Designing an antibody Fv against a bacterial nucleic acid-binding protein

The target is a nucleic acid-binding protein from bacteria: MSSVIAPTPDGVDQYFWDGVARKQFLLQKCSACGALRQPPAPMCSECNALEWETQEATGRAKVYSWLVSHHPTEPDADPRIIVVLDLEEGVRFVANLVECNLADIRFGLPVELTWVEYPSMNREAPQILPQFRPTGDAA

The starting Fv: VH: QVKLVESGGGVVQPGRSLRLSCEASGFSFYENAYHWVRQAPGKGLEWVAVIIIVLDEIYYADSVKGRFTISRDNSKNTVFMQMDSLRAEDTAVYYCHRPRIRYGILIDYWGQGTLVTVSS VL: DIQMTQSPSTLSASVGDRVTITCRASQSVSNNLAWYQQKAGKAPKLLIYKISNLQSGVPSRFSGSGSETDFTLTISSLQPDDVATYYCQQRSYNSSTFGQGTKVEIK

Structure prediction before any mutation:
């Protein structure tokens, strides 16, 4: 099992980590044209504006693609499923998929945000991270 | 507080079948591998099989291939081992074993074991 | 298919003695080698993982060493509570092999 890479907040991504600390999954939204973006960037790729605000994502998404990550030398480390998600808001996000067997993953699998706490190796407080799990829907 | 509880052991005649269960309690049944390890009376430990839940991969020791089959029920956090065509040499205590690396540290869980006796 | 051979099969020593148990693999193994202690009627208890890492709660008189095919468990000063059978184990993601065991007794 690999440790989660701890974020290093700086100016452009500070909004995201502030949101995570409050269990809010925030996306960057261009103030001029309304385009949503992830990962964060200082300039809108659609209209080149520099002003932006945040919008809270619904936490609903569908799996676009996936891979299994193995630790190369630790047989007792659990494999992880890493997914590229199509968020409901129309942007892509990379996350861990939890509570799911590899055989049940498919293109378009509906997933939902779940908040996971970890011990932080370099911090006094636990790190909260957004992860995704299959929805409780019968589909 | 992960706990492993085996059940399903008993006395059977050669050629018959038994199904062992290992019920896991605690978090994250999906992100674990579960092993079966057996020990014949007065003998050493023998690894039998593993299921890697995330991958749906199952591997068996040569001594049991074709006779033992692992399955699972995710809703019950339970791994099963169906043991068919049992032989006298399958007589053993069967342990459910879950070695897991977490934060670089091995967390090693064993159940209490369940006794299987194959005799006529 | 990896075989693990332990020696000796039985070891008798006095309280306070330094004892050494060896484990030899039939081919080179990774660093995922463990040592277990088992007392009669009990499940095995992990002592050492990844060749030399002492498990939490295990007395510091236990140590492990070795590489590739040759591995050693050492008890620096044998105590009465150490009477048990000891097993080495190699693990890979799809299989595992235990040594045949070493029974340690007090003389």
């Amino acid at each position: 099992m690999s440790s989660v890479i701890a974020p290093t907040p700086d100016g452009v991504d500070q909004y995201f980590w502030d949101g995570v600390a409050r269990k809010q999954f925030l996306l960057q939204k261009c103030s001029a044209c309304g385009a949503l973006r992830q990962p964060p960037a200082p300039m809108c790729s659609e209209c080149n504006a520099l002003e932006w605000e945040t919008q809270e994502a619904t936490g609903r998404a569908k799996v676009y693609s996936w891979l299994v990550s193995h630790h190369p030398t630790e047989p007792d480390a659990d494999p992880r499923i890493i997914v590229v998600l199509d968020l409901e808001e129309g942007v892509r996000f990379v996350a861990n998929l939890v509570e799911c067997n590899l055989a049940d993953i498919r293109f378009g699998l509906p997933v939902e945000l779940t908040w996971v706490e970890y011990p932080s190796m370099n911090r006094e407080a636990p790190q909260i991270l957004p992860q995704f799990r299959p929805t409780g829907d019968a589909a | 507080q992960v706990k492993l509880v085996e059940s399903g052991g008993g006395v059977v005649q050669p050629g018959r079948s038994l199904r062992l269960s290992c019920e896991a309690s605690g978090f994250s049944f999906y992100e674990n591998a579960y092993h079966w390890v057996r020990q014949a009376p007065g003998k050493g430990l023998e690894w039998v099989a593993v299921i890697i839940i995330v991958l749906d991969e199952i591997y068996y020791a040569d001594s049991v291939k074709g006779r033992f089959t692992i399955s699972r029920d995710n809703s019950k956090n339970t791994v099963f081992m169906q043991m068919d065509s049992l032989r006298a040499e399958d007589t053993a205590v069967y342990y459910c074993h879950r070695p897991r690396i977490r934060y670089g540290i091995l967390i090693d869980y064993w159940g209490q074991g369940t006794l299987v006796t194959v005799s006529s | 298919d990896i075989q693990m051979t332990q020696s000796p099969s039985t070891l008798s020593a006095s309280v306070g003695d330094r004892v050494t148990i060896t484990c030899r693999a039939s081919q080179s193994v990774s660093n995922n080698l463990a040592w277990y202690q088992q007392k009669a009627g009990k499940a095995p208890k992990l002592l050492i993982y990844k060749i030399s890492n002492l498990q939490s709660g295990v007395p510091s008189r236990f140590s492990g060493s070795g590489s590739e095919t040759d591995f050693t468990l050492t008890i620096s000063s044998l105590q009465p509570d150490d009477v048990a059978t000891y097993y080495c184990q190699q693990r890979s993601y799809n299989s595992s092999t235990f040594g045949q065991g070493t029974k340690v007794e007090i003389k």

None of these antibodies has been made or assayed, so every structure and outcome is a prediction.

Trial 1. Binder residues are marked H: (heavy) or L: (light) and numbered sequentially along each chain; target residues have no prefix. The starting design cannot be placed reliably on the target, so H:L55 in CDR-H2 has no known contacts. What does H:L55V do?

Result: Predicted binding is stronger, and the mutation is kept. The Fv now settles onto the target with H:V55 against H70. The shorter side chain may fit more easily, though there is no earlier interface to compare.

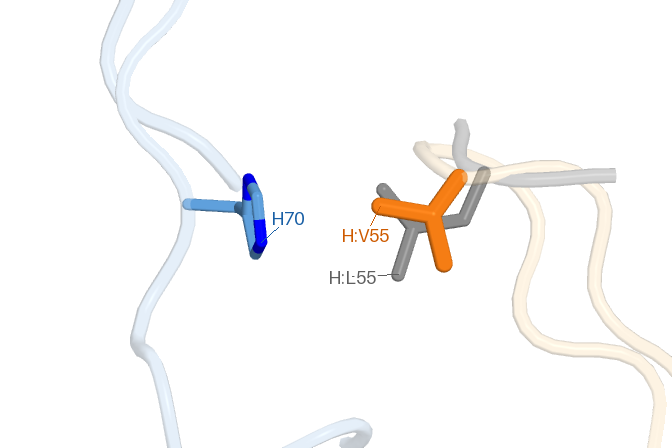
H:L55V near H70, with the old binder overlaid on the new placement, the old side chain gray, the new one orange and target residues blue. In every panel, a dashed line is a polar contact in that particular model; a bond that most other predictions lack is treated as absent in the text.

Trial 2. L:N32 in CDR-L1 grazes E74, and L:R91 in CDR-L3 grazes D76. How does L:N32H with L:R91K fare?

Result: Predicted binding is essentially unchanged, and neither is kept. The histidine hydrogen-bonds to E74, while the lysine forms salt bridges with E74 and D76. However, L:K50 loses its salt bridge to E74, so the pair may simply trade one partner for another.

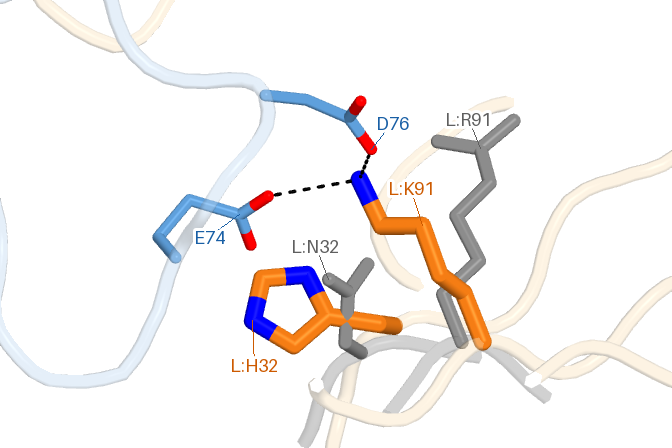
L:N32H and L:R91K with E74 and D76.

Trial 3. H:I101 in CDR-H3 lies against D76 and A77 and makes backbone-to-backbone hydrogen bonds with D76 and D78. Does H:I101L matter?

Result: The modelled affinity holds level, and isoleucine stays. Leucine rests against E74 and A77 and preserves the backbone bonds, which probably matter more here than where the side chain branches.

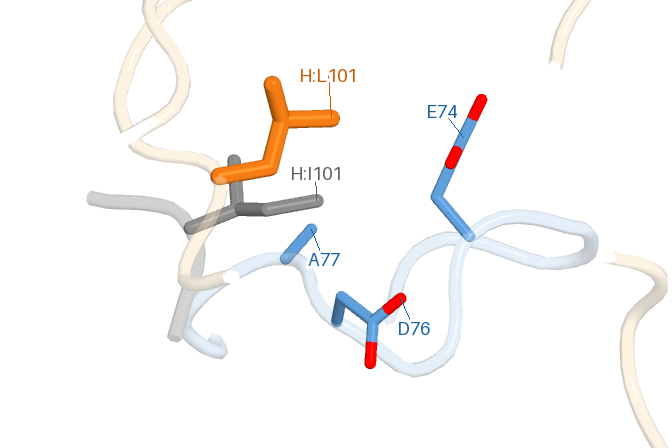
H:I101L with E74, D76 and A77.

Trial 4. H:N32 in CDR-H1 touches D76 and hydrogen-bonds to its backbone. What follows from H:N32G?

Result: Binding is predicted to be weaker, and the mutation is dropped. The Fv no longer has a reliable position on the target, suggesting that the asparagine helps anchor this arrangement.

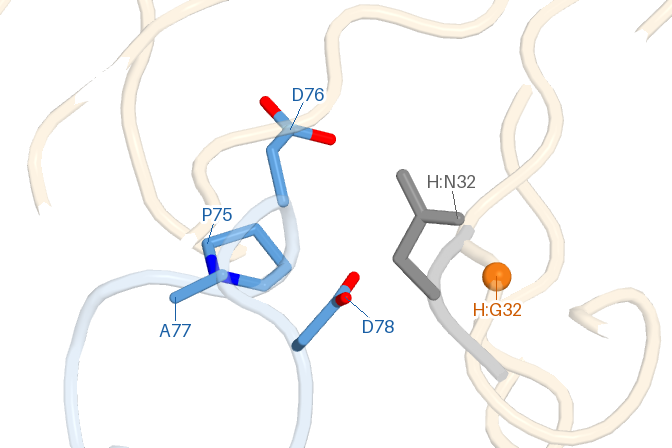
H:N32G with target residues P75 through D78.

Trial 5. H:F29 in CDR-H1 leans on E99, C100 and N101. What happens with the smaller, polar side chain of H:F29N?

Result: Predicted binding hardly moves, so phenylalanine remains. Asparagine only brushes D78, P79, C100 and N101, but neighboring H:Y30 comes against N101 and may compensate.

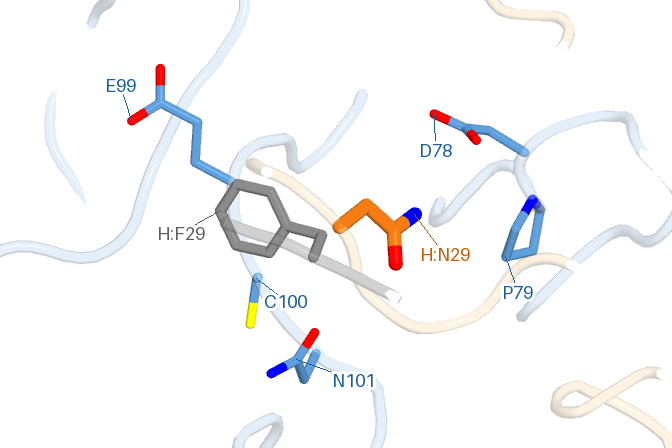
H:F29N with D78, P79, E99, C100 and N101.

Trial 6. How does H:F29H, which puts a polar ring in place of the one touching E99, C100 and N101, compare?

Result: Again the prediction is about even, and the mutation is left out. Histidine meets D78, P79 and N101, and H:N32 gains contact with D78. This position seems to tolerate quite different side chains.

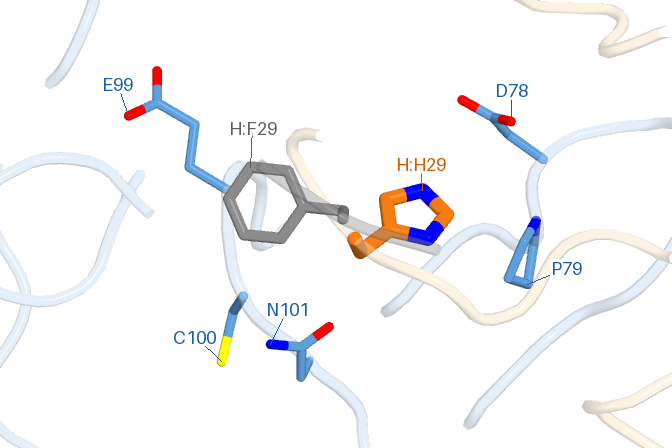
H:F29H with D78, P79, E99, C100 and N101.

Trial 7. H:I52 in CDR-H2 sits against P75. What comes of the longer, positively charged side chain of H:I52R?

Result: Stronger predicted binding makes this the best design so far. Arginine hydrogen-bonds to the backbone of P75, and the Fv shifts, bringing H:Y30 against E99, C100 and N101. The H:H35 hydrogen bond to D76, the H:I101 backbone bond to D78 and the H:V55 contact with H70 disappear. Arginine plausibly suits this acidic loop, although the gain may belong to the whole rearrangement.

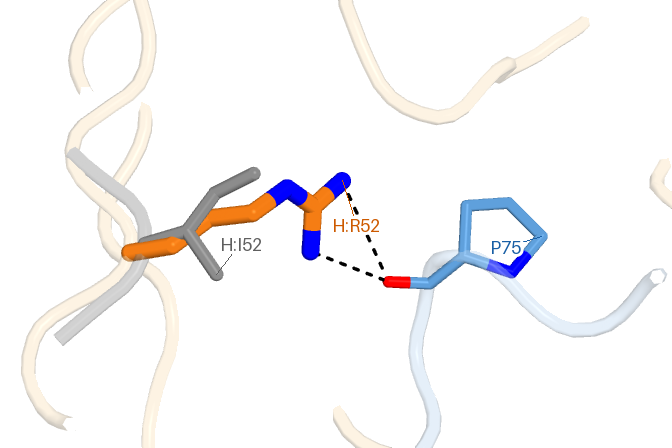
H:I52R with P75, the old binder overlaid on the new placement.

Trial 8. H:N32 now only skims D78, while H:I101 touches E74, D76 and A77 and retains its backbone bond to D76. What do H:N32G and H:I101L do together?

Result: The pair binds more strongly in the prediction, and both are carried forward. The glycine backbone hydrogen-bonds to D78, and leucine maintains the contact and backbone bond with D76. H:V55 regains H70, and L:Y93 meets P72. With the asparagine's earlier bond already gone, removing its side chain may let the backbone approach D78. Neither mutation is tried alone alongside H:R52, so the credit cannot be divided.

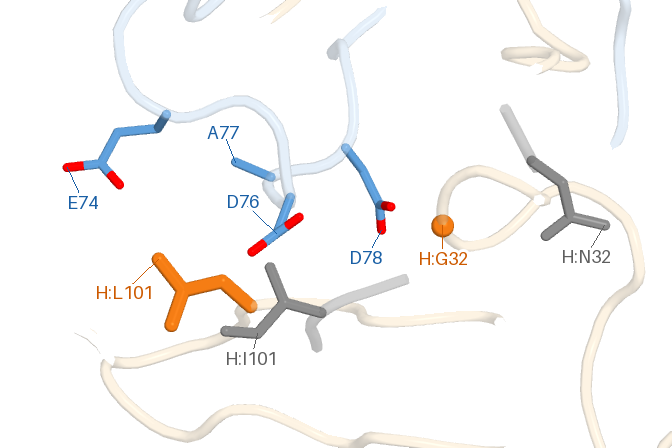
H:N32G and H:I101L with E74, D76, A77 and D78.

Trial 9. H:G32 hydrogen-bonds to D78 through its backbone. What is the effect of H:G32V?

Result: Predicted binding weakens, and glycine stays. Valine loses that bond and L:Y93 leaves P72, while H:E31 gains contact with D78 and a hydrogen bond to the E99 backbone. A branched side chain probably hinders the close approach that glycine allows.

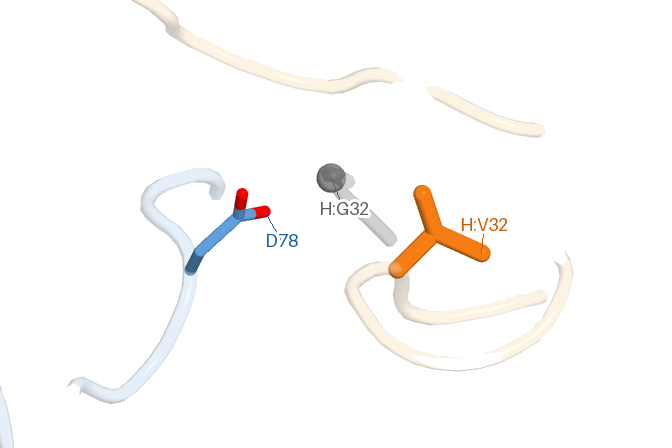
H:G32V with D78.

Trial 10. In CDR-L3, L:S92 grazes P75, and L:Y93 hydrogen-bonds to H70 and rests on P72. What about L:S92L with L:Y93N?

Result: Predicted binding is much weaker, and both are discarded. Leucine finds no lasting partner, and asparagine merely brushes P75. Losing a ring that can both cover proline and hydrogen-bond to histidine is a likely cost, but the leucine may contribute too.

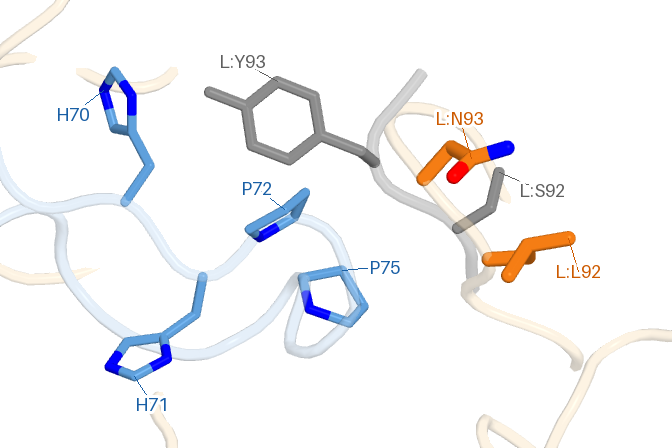
L:S92L and L:Y93N with H70, H71, P72 and P75.

Trial 11. H:E31 in CDR-H1 makes only glancing contact with D78. Does removing its charge with H:E31Q change anything?

Result: Computed affinity stays about the same, and glutamate is retained. Glutamine is just as peripheral, so the charge here probably has little influence.

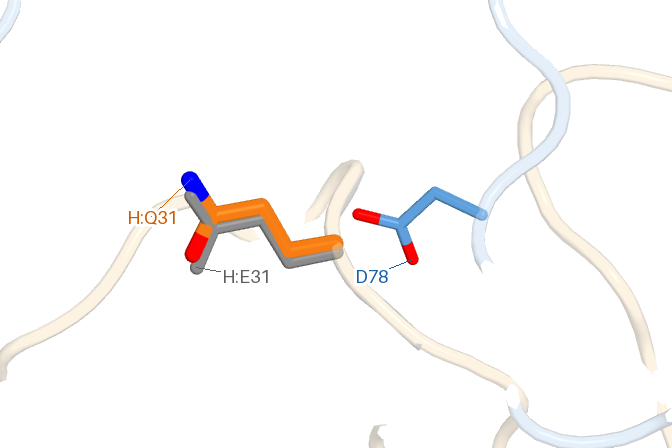
H:E31Q with D78.

Trial 12. L:S92 lies at the fringe of P75. How does the aromatic replacement L:S92F perform?

Result: Weaker binding is predicted, so it is set aside. Phenylalanine gets no better hold on P75, while H:V55 loses H70 and L:Y93 loses P72. Its bulk may disturb the adjacent tyrosine.

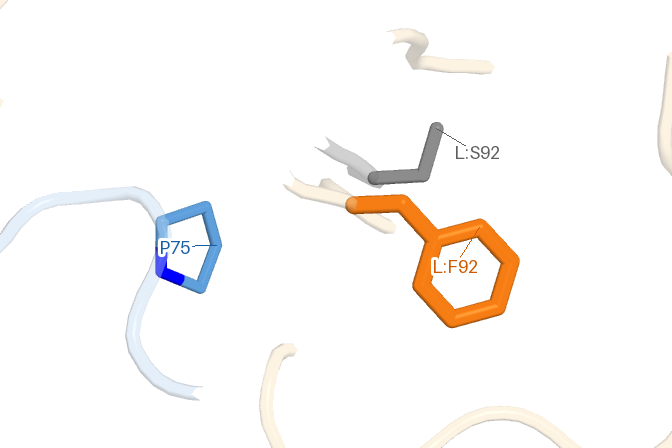
L:S92F with P75.

Trial 13. What does L:S92D do at that same light contact with P75?

Result: There is no clear change in predicted binding, and serine remains. Aspartate also just grazes P75. H:V55 again loses H70, but L:Y93 stays on P72, hinting that the tyrosine contact is the more important one.

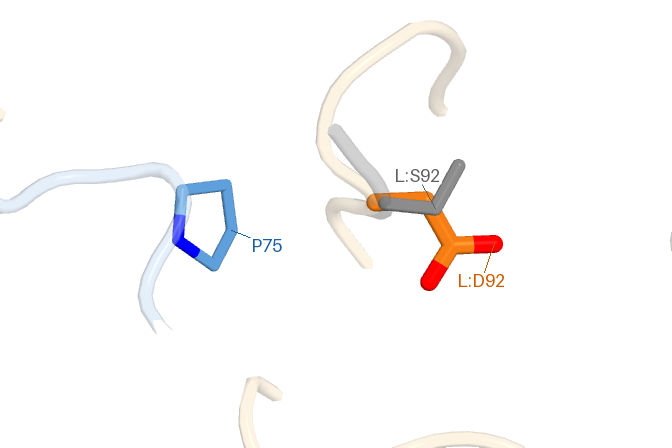
L:S92D with P75.

Trial 14. H:Y34 in CDR-H1 has no consistent target contact. H:V54 in CDR-H2 touches P79 and I81 and forms a backbone-to-backbone hydrogen bond with L102. How do H:Y34K and H:V54I fare together?

Result: Predicted binding strengthens, and both join the best design so far. Isoleucine preserves the backbone bond and nestles against D78, P79 and L102. H:R52 now also lies against P75, and L:Y93 against H70, which H:V55 leaves. The larger side chain may fill this largely nonpolar patch better. The lysine has no stable contact, but it could act indirectly or through its charge, so neither mutation earns sole credit.

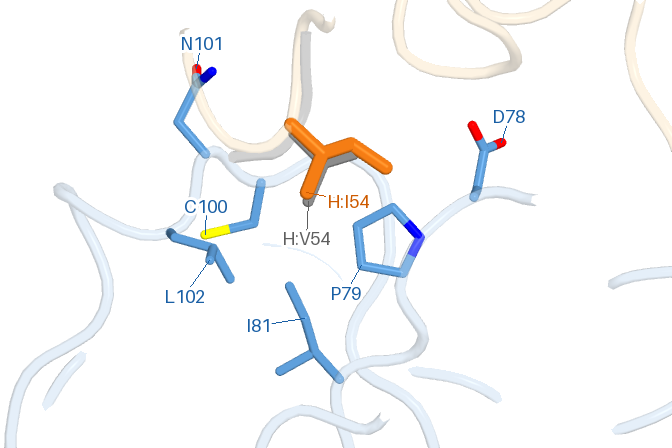
H:V54I with D78, P79, I81, C100, N101 and L102.

Trial 15. H:G32 bonds through its backbone to D78, and H:L101 does so to D76, which it also touches. What happens with H:G32S and H:L101P?

Result: Modelled binding becomes far weaker, and neither is adopted. Both backbone bonds vanish, and proline makes no lasting contact. The Fv shifts, with H:R52 leaving P75 for the D76 backbone and a salt bridge to D78. Proline lacks a backbone NH to donate, and serine may crowd the glycine's site, so either could be responsible.

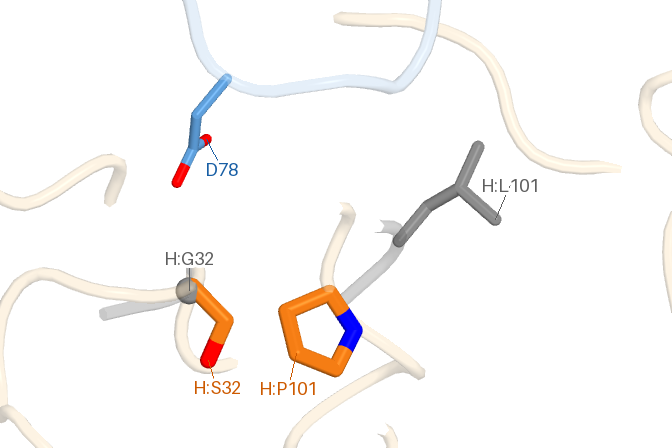
H:G32S and H:L101P with D78, the old binder overlaid on the new placement.

Trial 16. H:G32 has its backbone bond to D78, and H:L106 in CDR-H3 sits against D76. What do H:G32R and H:L106I produce?

Result: Much weaker binding is predicted, and both are dropped. Isoleucine still touches D76, but arginine only skims D78 and forms no salt bridge. H:A33 takes up a backbone bond to D78, while H:R52, H:I54 and L:Y93 slip from their close fit with P75, D78 and P72, respectively. Crowding at H:32 would agree with the valine result, though the two mutations are not separated.

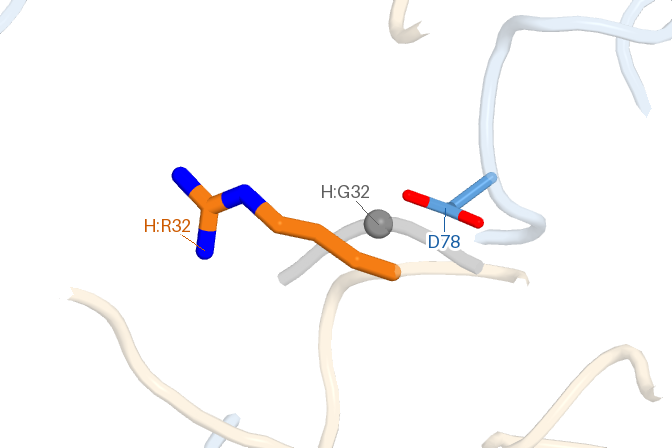
H:G32R with D78.

The best design overall comes from trial 14 and carries H:N32G, H:Y34K, H:I52R, H:V54I, H:L55V and H:I101L. Its interface is modelled with confidence, and its predicted binding is far stronger than that of the starting design.

Its sequence: VH: QVKLVESGGGVVQPGRSLRLSCEASGFSFYEGAKHWVRQAPGKGLEWVAVIRIIVDEIYYADSVKGRFTISRDNSKNTVFMQMDSLRAEDTAVYYCHRPRLRYGILIDYWGQGTLVTVSS VL: DIQMTQSPSTLSASVGDRVTITCRASQSVSNNLAWYQQKAGKAPKLLIYKISNLQSGVPSRFSGSGSETDFTLTISSLQPDDVATYYCQQRSYNSSTFGQGTKVEIK

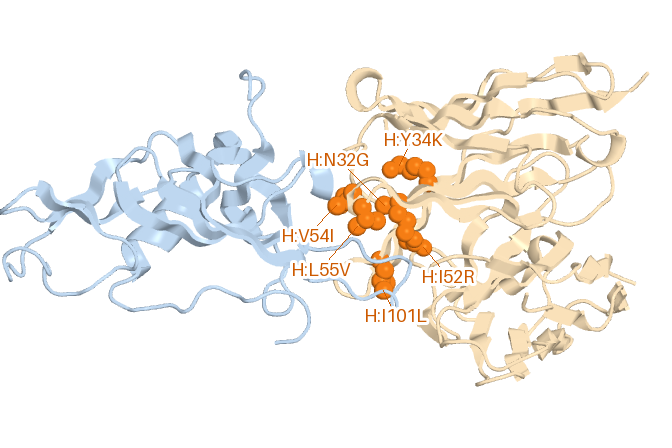
The final complex, with the target pale blue, the binder pale orange and side chains that differ from the start as orange spheres.

The predictions favor a binder that grips the target's acidic, proline-rich loop from H70 to P79. Positive side chains answer its charges: L:K50 at E74, L:R91 at D76 and H:R100 at D78. H:R52 reaches the P75 backbone, while the backbones of H:L101 and H:G32 bond to D76 and D78. In this arrangement, glycine is preferred at H:32, leucine fits at H:101, and tyrosine at L:93 suits H70 and P72.

A second patch, E99 to L102, takes the ring of H:Y30 and branched nonpolar side chains at H:54 and H:55, with hydrogen bonds from H:N74 and the backbones of H:I53 and H:I54. H:Y103 also covers S3, V4, Y118 and P119, though it is never varied.

The predictions argue against adding a side chain at H:32 once the loop is seated this way, and against a bulky one at L:92. Proline at H:101 and loss of L:Y93 are also suspect, though each is seen only in a pair. The substitutions tried at H:29 and H:31 matter little, and a new salt bridge may bring no gain if it displaces an existing one.